# Substitutions in an antibody Fv directed at ribosomal protein bS16

The target was small ribosomal subunit protein bS16 from Magnetococcus marinus: MAVCIRLARGGKKKKPVYSVVVADKRMARDGRFLEKLGQYIPMKEGGTFAINQERYAHWISQGAKPSETVGKLVAKQQNAAEA

The starting Fv, numbered sequentially along each chain, was: VH: EVQLVESGGGLVQPGGSLRLSCAASGFTVSDYLMNWVRQAPGKGLEWVGEIISTFNGVTTHYAESVKGRFTISRDDSKNSLYLQMNSLKTEDTAVYYCARIPRIYYDEDDDEKKSDPWGQGTTVTVSS VL: DIVMTQTPLSLSVTPGQPASISCKSSQSLEDKFGGYGLNWVLQKPGQSPQRLIYESSFRYSGVPDRFSGSGSGTDFTLKISRVEAEDVGVYYCMQVLKRVTFGQGTKLEIK

This is the structural model for those sequences.
């Protein structure tokens, strides 16, 4: 499966907003994606990360490969929730 | 290094045909929305067309001024784009550029992947 | 098609002074990522176009920080805080939300 989970850049230079998207590598960088799972706003309150955990787990179970950054953000959020 | 190099330009008579090539290096062309853009002498930039990967192949779109006469294609094994130009007119005289112009930017792409190059161009002259 | 209108079409600037170029689109360029599909390119004399700004306000790597982009909706601006001799050329805005369209270009010259 050529499916990955990535951060798509948006917003403005001073207020970047990243969309957490599921994308197929066969789709060119033409603005299409399969699903939006959440967002990451690094400049808001020391970094705000929100993700639909159930949809994330579903795509992982289907073989989607998260980027290094997405993987770290999810792991960090899960560890904080258990503490 | 992310690069695009055009070739195949030349002098051709009205009604003739010409095939332009665009060789890419440093990235995979099928990962991106690729474009042909032209510039007539002393004029601004004019979009010619685009080629986009789909699940089952490619989709192309063209400016009305070239639709039916120009065809964009891609050879993934050579990491190259082509512009087949038929029924050429004098108003098709221009420098032709290929360009990588994405509509989505991923944070994980390194500086070279965010380069978004334009080629140096190849000149097409349509004259009697 | 989305029509892009640049003003001014020509600009003559004393070295070290600021420059500002306006670009208006016939419809909103807001994309599905909360940004704007508006890019700026520079064509220096005798050269091919080169990228400057993407998504309205983000500089490509290697672009000097005296270049800044701003704007939203249909109104966008490119600013050069202190014009240098190497900045001479024609500046184009282009929308990439849909099929690419360009502004008419703004020629920047040094007085």
């Amino acid at each position: 499966m050529a499916v990955c989970i990535r951060l798509a850049r948006g917003g403005k230079k001073k207020k970047p907003v990243y969309s957490v998207v599921v994308a197929d590598k066969r789709m060119a960088r033409d603005g299409r994606f399969l699903e939006k799972l959440g967002q990451y706003i690094p400049m808001k309150e020391g970094g705000t990360f929100a993700i639909n955990q159930e949809r994330y787990a579903h795509w992982i179970s289907q073989g989607a490969k998260p980027s290094e950054t997405v993987g770290k953000l999810v792991a960090k959020q899960q560890n904080a929730a258990e503490a | 290094e992310v690069q695009l190099v055009e070739s195949g330009g030349g002098l051709v008579q009205p009604g003739g045909s010409l095939r332009l090539s665009c060789a890419a290096s440093g990235f995979t062309v099928s990962d991106y929305l690729m474009n042909w853009v032209r510039q007539a002498p002393g004029k601004g930039l004019e979009w010619v067309g685009e080629i986009i990967s789909t699940f089952n192949g490619v989709t192309t779109h063209y400016a009305e001024s070239v639709k039916g006469r120009f065809t964009i294609s891609r050879d993934d094994s050579k990491n190259s784009l082509y512009l087949q130009m038929n029924s050429l007119k004098t108003e098709d005289t221009a420098v032709y550029y290929c360009a990588r112009i994405p509509r989505i930017y991923y944070d994980e792409d390194d500086d070279e992947k965010k380069s978004d190059p334009w080629g140096q161009g190849t000149t097409v002259t349509v004259s009697s | 098609d989305i029509v892009m209108t640049q003003t001014p079409l020509s600009l003559s600037v004393t070295p070290g002074q600021p420059a500002s170029i306006s670009c208006k689109s016939s419809q909103s360029l807001e994309d599905k990522f909360g940004g704007y599909g508006l890019n700026w390119v520079l064509q220096k004399p005798g050269q091919s176009p080169q990228r400057l700004i993407y998504e309205s306000s983000f500089r490509y790597s290697g672009v000097p920080d005296r270049f800044s982009g701003s704007g939203s909706g249909t109104d966008f601006t490119l600013k050069i805080s202190r014009v240098e001799a190497e900045d001479v050329g024609v500046y184009y805005c282009m929308q990439v939300l849909k099929r690419v369209t360009f502004g008419q270009g703004t020629k920047l010259e040094i007085k």

All structures and binding outcomes here were computed, not measured.

## 1. Heavy Asp31→Gln + Ile52→His + Phe55→Asn

This variant was predicted to associate with the target more readily than the starting design, and it became the incumbent, the design on which further substitutions were made. Heavy Gln31 kept a hydrogen bond to target Arg29 and added main-chain pairing with it. Heavy His52 lay against target Asp30 as isoleucine had, but its polar ring also hydrogen-bonded there. Heavy Asn55 retained target Met27 while losing Asp24 and Arg26. The new hydrogen bonds may have outweighed the lost packing.

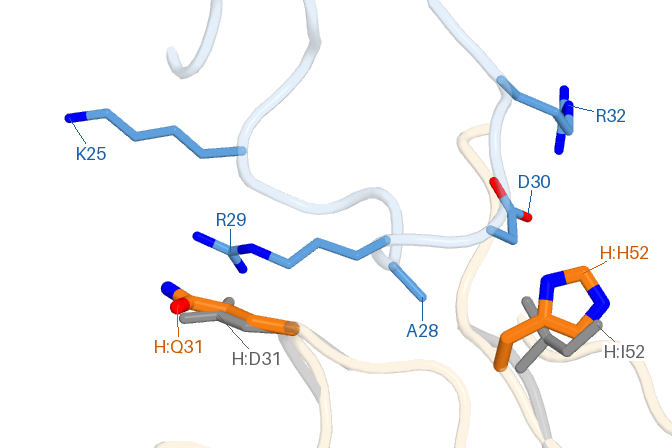
Heavy Asp31→Gln + Ile52→His near target Arg29 and Asp30, with old side chains gray, new ones orange and target residues blue. In every panel, a dashed line is a polar contact in that particular model; a bond that most other predictions lack is treated as absent in the text.

## 2. Heavy Ile104→Tyr + light Phe33→Asn + light Ser57→Gln

With these substitutions in place, predicted binding was far weaker than the incumbent's, so they were dropped. Heavy Ile104 and light Phe33 had both rested against target Ala8 and Gly31, and light Ser57 had bonded to the backbone of target Lys13. The variant could not be placed reliably. Crowding that shared patch with tyrosine and stripping it of a phenyl ring were both plausible causes.

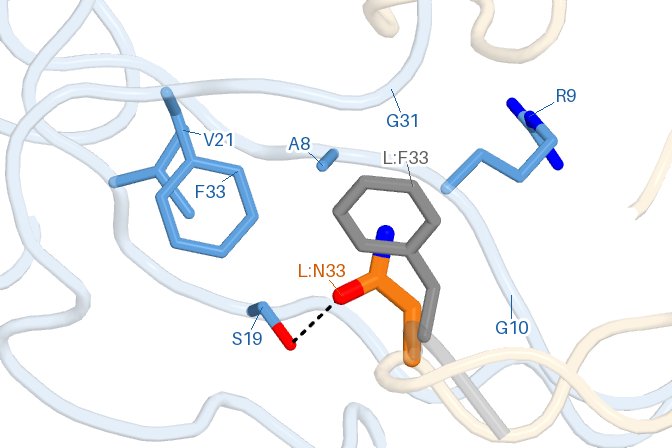
Light Phe33→Asn beside target Ala8, Val21, Gly31 and Phe33.

## 3. Heavy Gln31→Asp + His52→Gly + Glu108→Asp

These substitutions probably impaired binding, according to the prediction, and were not kept. Heavy Asp31 lost the hydrogen bonds to target Arg29, and heavy Gly52 had no side chain to reach target Asp30, although heavy Asn56 picked up a bond there. The shorter heavy Asp108 preserved the salt bridge to target Arg6 without the accompanying packing. A looser hold around target Arg29 and Asp30 may explain the decline.

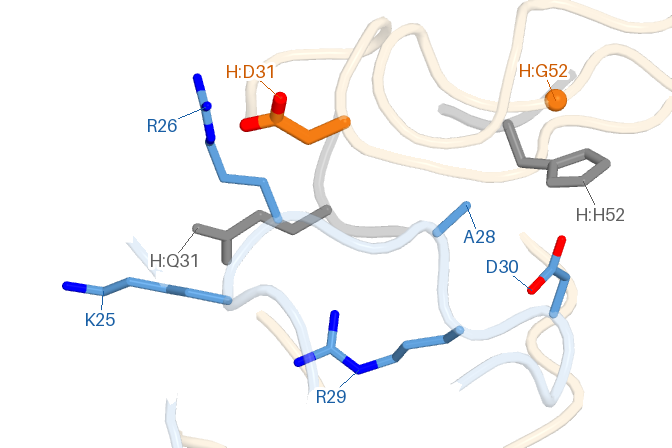
Heavy Gln31→Asp + His52→Gly near target Ala28, Arg29 and Asp30.

## 4. Heavy Gln31→Asp + heavy Tyr106→Phe + light Lys32→Ile + light Phe58→Asn

The variant was expected to associate far less readily than the incumbent, which stood. Heavy Gln31 had bonded to target Arg29, and heavy Tyr106 had covered target Arg6, Ala8 and Arg29. Light Lys32 had bonded to the backbone of target Gly31, which an isoleucine side chain cannot do, and light Phe58 had spread across target Arg9 and Gly11 through Lys13. Without a trustworthy new structure, the damage could not be apportioned.

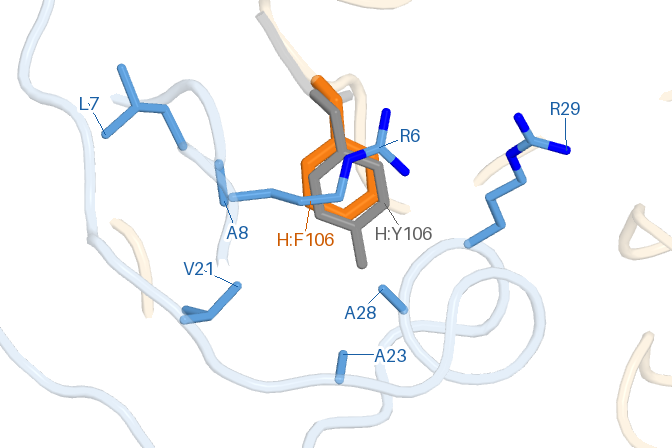
Heavy Tyr106→Phe among target Arg6, Ala8, Ala28 and Arg29.

## 5. Heavy Leu33→His + Asp107→His + Lys114→Gln

With this set, modelled binding was much weaker, and the incumbent remained. Heavy Leu33 had touched target Asp30, while heavy Asp107 had paired with the main chain of target Leu7 and leaned on Tyr18. Removing heavy Lys114 should have eased repulsion from target Arg29, but losing an acid against so basic a target may have cost more. The new arrangement was too uncertain to tell.

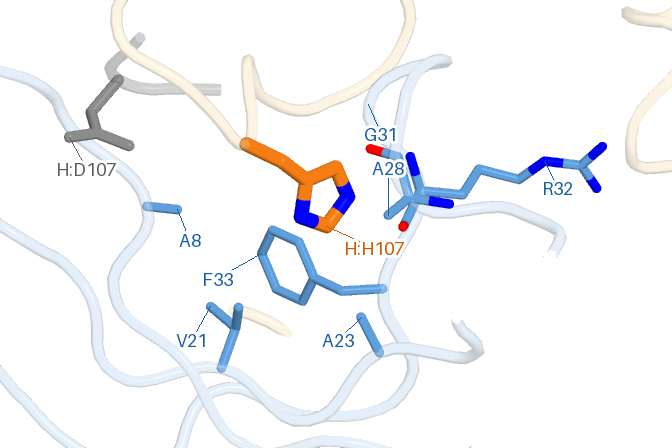
Heavy Asp107→His with target Ala8, Val21 and Phe33, the old binder superimposed on the new pose.

## 6. Heavy His52→Ile + Asn55→Phe + Ser115→Ala

These substitutions were predicted to impair binding severely and were discarded. No dependable complex emerged. Isoleucine could not reproduce the hydrogen bond from heavy His52 to target Asp30; heavy Asn55 had touched target Met27, and heavy Ser115 had made no lasting contact. Since heavy Ile52 and Phe55 had both been accommodated in the starting design, the contacts did not explain so large a loss.

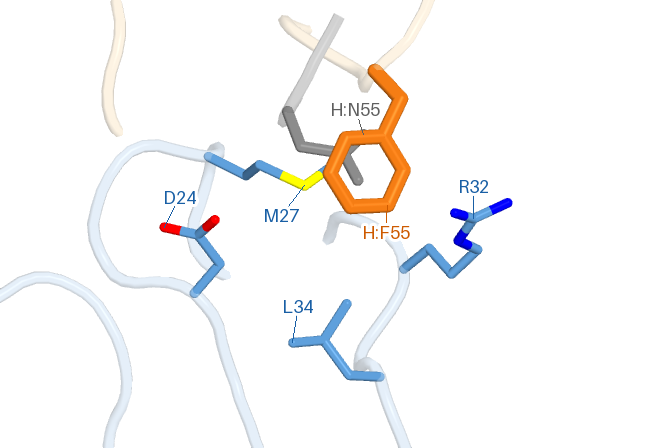
Heavy Asn55→Phe beside target Asp24, Met27, Arg32 and Leu34.

## 7. Heavy His52→Gly + Thr54→Lys + Tyr106→Phe

This variant was computed to associate far less readily than the incumbent and was set aside. Its placement was unreliable. Glycine removed the heavy His52 ring from target Asp30, and heavy Tyr106, which had lain over target Arg6, Ala8 and Arg29, lost its hydroxyl. Heavy Thr54 had grazed target Met27, Asp30 and Arg32, so a long, positive lysine may have brought crowding or repulsion.

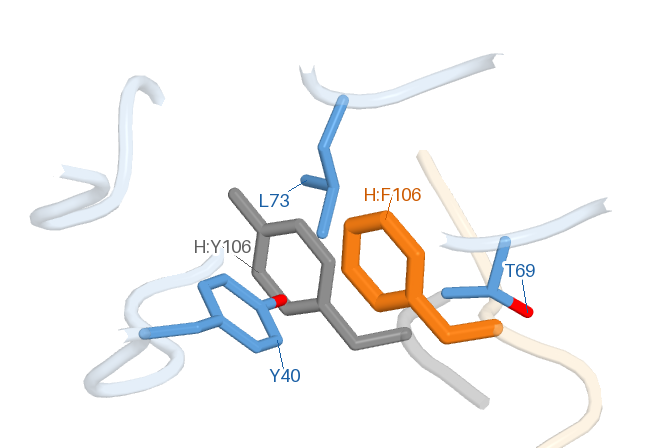
Heavy Tyr106→Phe with target Tyr40, Thr69 and Leu73, the old binder overlaid on the new pose.

## 8. Heavy Gln31→Asp + heavy Asn55→Phe + heavy Asp107→Glu + light Ser57→Asp

With these in place, predicted binding was stronger, and the variant became the incumbent. Heavy Glu107 kept the contacts with target Leu7 and Tyr18 and, being one methylene longer, also reached Thr69 to pack and hydrogen-bond. Heavy Phe55 extended its coverage from target Met27 to Asp24 and Arg26. Light Asp57 kept the bond to the backbone of target Lys13 and settled against that residue, whose charge it complemented.

Heavy Asp31 gave up its bonds to target Arg29, so those were evidently dispensable in this setting. No single substitution could be credited with the gain.

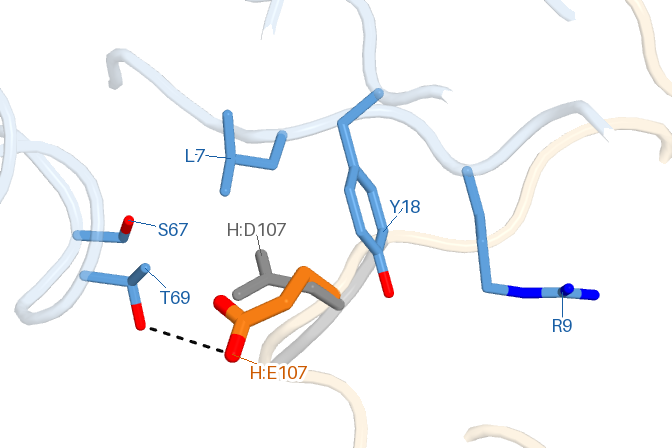
Heavy Asp107→Glu among target Leu7, Arg9, Tyr18 and Thr69.

## 9. Heavy Ile104→Thr + Glu108→Asp + Lys113→Asp

As modelled, these substitutions probably improved binding, and all passed into the new incumbent. Heavy Lys113 had skirted target Arg29, whereas aspartate formed a salt bridge with it. Heavy Thr104 stayed against the same arginine, trading packing with target Ala8 and Gly31 for a hydrogen bond to the Gly31 backbone. Heavy Asp108 lost packing but still bridged to target Arg6. The charge reversal was an attractive explanation, though it was never tested alone.

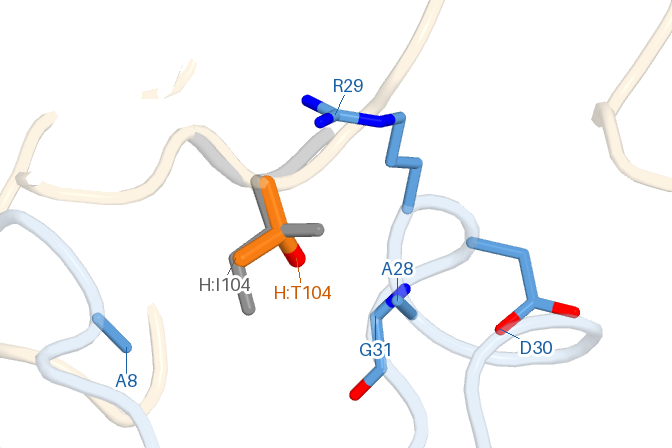
Heavy Ile104→Thr beside target Ala8, Arg29 and Gly31.

## 10. Heavy His52→Ile + heavy Glu107→Asp + heavy Asp108→Glu + light Asp57→Ser

The variant was predicted to associate far less readily than the incumbent and was dropped. Heavy His52 had by now only brushed target Asp30, but heavy Glu107 had reached target Thr69, heavy Asp108 had paired with Arg6, and light Asp57 had engaged Lys13. Although every substitution restored a starting residue, no credible complex formed. The remaining changes, heavy Thr104 and Asp113, apparently could not sustain the improvement by themselves.

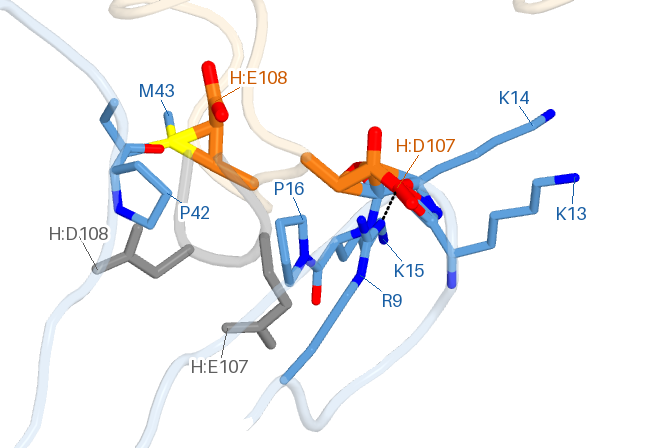
Heavy Glu107→Asp + Asp108→Glu with target Arg9, Lys13 and Lys15, the old binder laid over the new pose.

## 11. Heavy Tyr32→Glu + heavy Tyr106→Phe + light Phe33→Ile + light Gly35→Leu

With this combination, computed binding was far weaker, leaving the incumbent unchanged. Heavy Tyr32 had flanked target Arg29, heavy Tyr106 had bonded to the backbone of target Ala28, and light Phe33 had covered target Ala8, Ser19, Val21 and Phe33. Light Gly35 had sat near target Gly10 and Gly11. Lost aromatic packing or added bulk at the glycine could have been responsible, but the new geometry was unresolved.

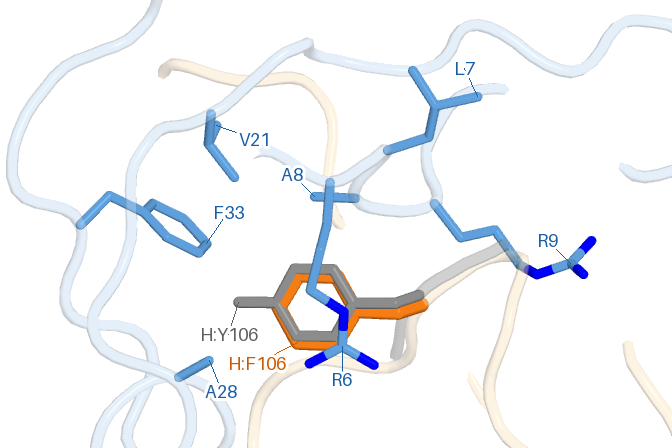
Heavy Tyr106→Phe near target Arg6, Ala8, Arg9 and Ala28.

## 12. Heavy Ser53→Thr + heavy Asn56→Gly + light Gly35→Ala

These substitutions were expected to impair binding greatly and were rejected. Heavy Ser53 had hydrogen-bonded to target Asp30, Arg32 and the Arg26 backbone; threonine instead paired through its main chain with target Ala28. Heavy Gly56 lost a faint contact with target Arg32, and light Ala35 remained marginal. Elsewhere, heavy Phe55 lost target Arg26, and light Asp57 its bond to target Lys13. Threonine's extra methyl may have disturbed a closely fitted polar network.

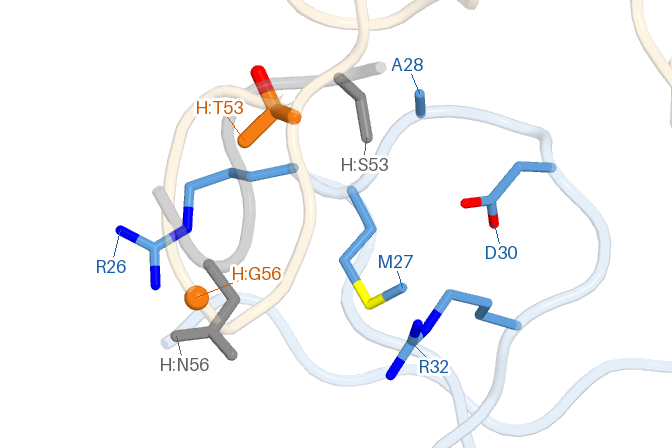
Heavy Ser53→Thr + Asn56→Gly beside target Arg26, Ala28, Asp30 and Arg32.

## 13. Heavy Asn56→Gly + light Glu30→Leu + light Tyr36→Asp

This variant was modelled as associating less readily than the incumbent and was not retained. Fringe contacts had nonetheless become specific ones: heavy Gly56 made a backbone hydrogen bond with target Arg32, and light Asp36 a salt bridge with target Lys12. Light position 30 had no steady partner before or after. Apart from heavy Phe55 losing target Arg26, the contacts offered little explanation.

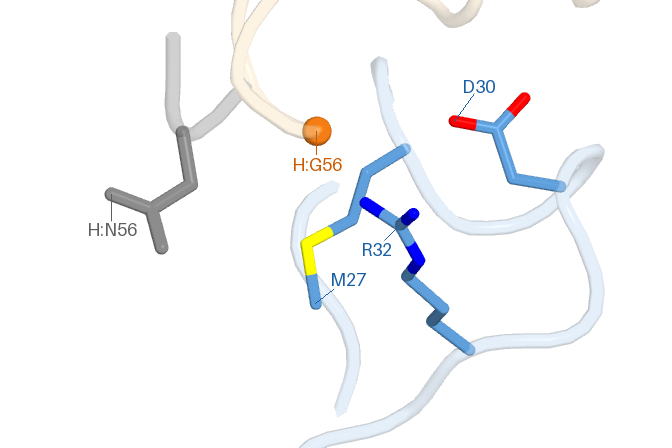
Heavy Asn56→Gly with target Met27, Asp30 and Arg32, the old binder superimposed on the new pose.

## 14. Heavy Ser53→Asn + heavy Thr104→Val + light Phe58→Asn

With these substitutions, predicted binding was weaker, and the incumbent held. Heavy Asn53 merely leaned on target Met27 in place of serine's hydrogen bonds. Heavy Val104, shaped like threonine but lacking its hydroxyl, touched target Gly31 without bonding to it. Light Asn58 scarcely reached target Arg9 and Lys13, which the ring had covered along with Lys12. Any of these losses could have contributed.

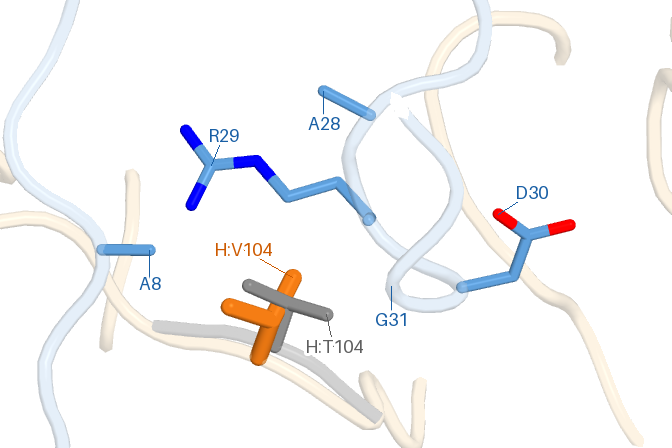
Heavy Thr104→Val near target Ala8, Arg29 and Gly31.

## 15. Heavy Pro102→Asn + heavy Tyr106→Phe + light Phe58→Tyr

By prediction, this set probably made little difference to binding, so the incumbent was kept. Heavy Asn102 lay against target Arg29 as proline had. Heavy Phe106 preserved the ring's packing but lost the bond to the target Ala28 backbone, while light Tyr58 kept its packing and gained a bond to the target Lys12 backbone. Gains and losses may have cancelled. Heavy Tyr106→Phe was thus tolerable here, despite appearing in the much poorer variants 4, 7 and 11.

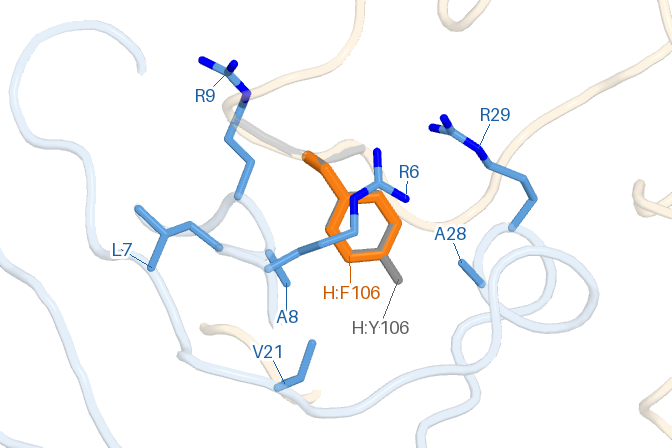
Heavy Tyr106→Phe among target Arg6, Ala8, Ala28 and Arg29.

## 16. Heavy Phe55→Tyr + light Asp57→Gln + light Arg59→Pro

The variant was computed to associate far less readily than the incumbent and was abandoned. Heavy Tyr55 lost target Leu34 but hydrogen-bonded to Arg26, light Gln57 still bonded to the backbone of target Lys13, and light Pro59 removed a positive charge near that lysine. Heavy Ser53 lost its bond to target Arg26. These modest shifts did not account for the large drop; proline may have strained the light-chain loop.

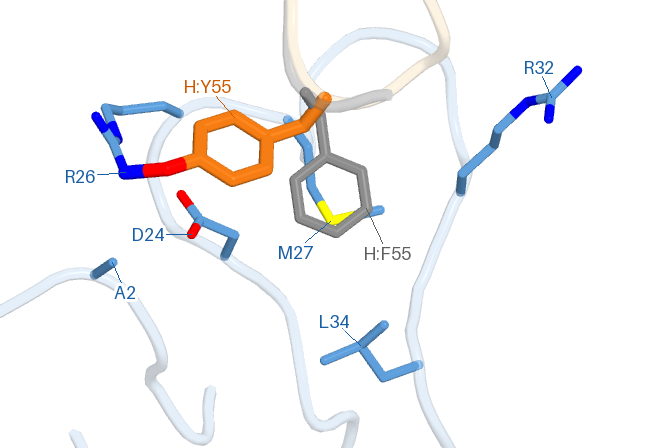
Heavy Phe55→Tyr beside target Asp24, Arg26, Met27 and Leu34.

## 17. Heavy Glu107→Trp + heavy Asp108→Ala + light Asp57→Trp

With these in place, expected binding was far weaker, and none was adopted. Heavy Glu107 had engaged target Leu7, Tyr18 and Thr69, heavy Asp108 had bridged to target Arg6, and light Asp57 had held target Lys13. No convincing binding mode remained. Removing these acids probably spoiled the charge match, and the tryptophans may also have been too large.

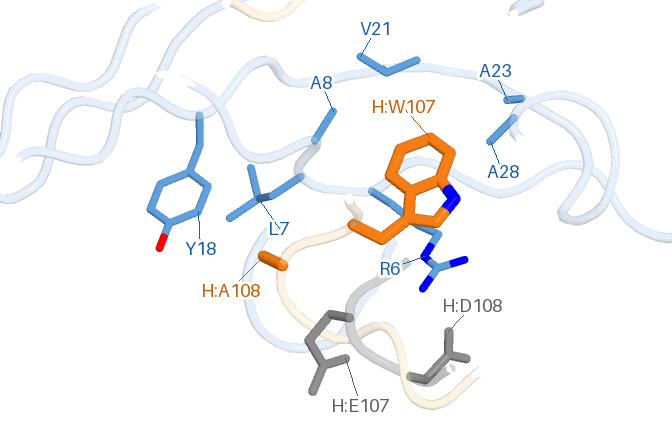
Heavy Glu107→Trp + Asp108→Ala with target Arg6, Leu7 and Tyr18, the old binder overlaid on the new pose.

## 18. Heavy Ser53→Asn + Asn56→Glu + Thr104→Glu + Tyr106→Glu

These substitutions were predicted to impair binding sharply, and the incumbent stayed. The complex could not be modelled with confidence. Heavy Asn56 had been peripheral, but heavy Ser53 and Thr104 had hydrogen-bonded along the target's Arg26 to Arg32 segment, and heavy Tyr106 had fitted among target Arg6, Ala8, Ala28 and Arg29. Carboxylates are costly to strip of water, so they probably suited these packed sites poorly, even on a basic target.

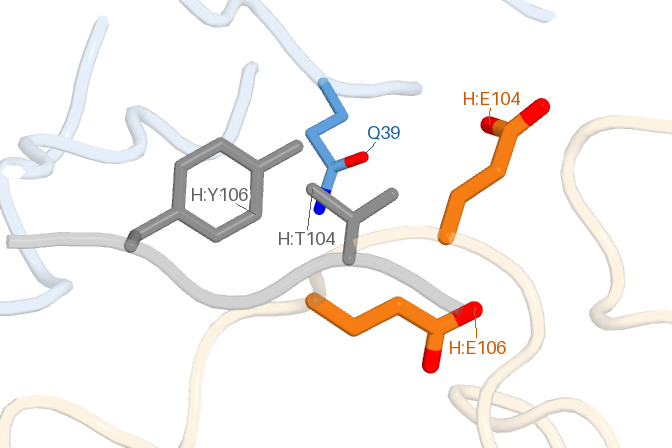
Heavy Tyr106→Glu + Thr104→Glu with target Gln39, the old binder laid over the new pose.

## The final design and what the target favored

Variant 9 was the best overall, with a confidently modelled interface and far better predicted binding than the start. It carried heavy Ile52→His + Ile104→Thr + Asp107→Glu + Glu108→Asp + Lys113→Asp, together with light Ser57→Asp.

Its sequence was: VH: EVQLVESGGGLVQPGGSLRLSCAASGFTVSDYLMNWVRQAPGKGLEWVGEIHSTFNGVTTHYAESVKGRFTISRDDSKNSLYLQMNSLKTEDTAVYYCARIPRTYYEDDDDEDKSDPWGQGTTVTVSS VL: DIVMTQTPLSLSVTPGQPASISCKSSQSLEDKFGGYGLNWVLQKPGQSPQRLIYESDFRYSGVPDRFSGSGSGTDFTLKISRVEAEDVGVYYCMQVLKRVTFGQGTKLEIK

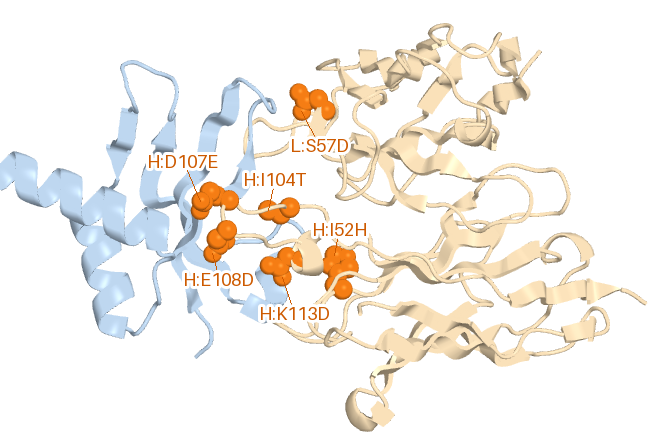
The final complex, with the target pale blue, the binder pale orange and side chains that differ from the start as orange spheres.

The predictions favored a heavy CDR3 that paired its main chain with target Leu7, Arg9 and Arg29 and offered well-placed acids. Aspartates at heavy 108, 109 and 113 met target Arg6 and Arg29, while the longer glutamate at heavy 107 reached target Thr69. Light Asp57 added an acid beside target Lys13.

They also favored aromatic rings at heavy 32, 55 and 106 and light 33 and 58, against nonpolar patches and long basic side chains. Phenylalanine and tyrosine both appeared workable at heavy 106 and light 58. Small hydroxyl-bearing residues suited heavy 53 and 104, and every improved variant had histidine at heavy 52, although its final contact was slight.

The predictions disfavored combinations that removed the interface acids, replaced rings with smaller or charged residues, enlarged heavy 53, heavy 104 or light 35, or put proline at light 59. Because substitutions always came in groups, each of these preferences remained an inference about its position.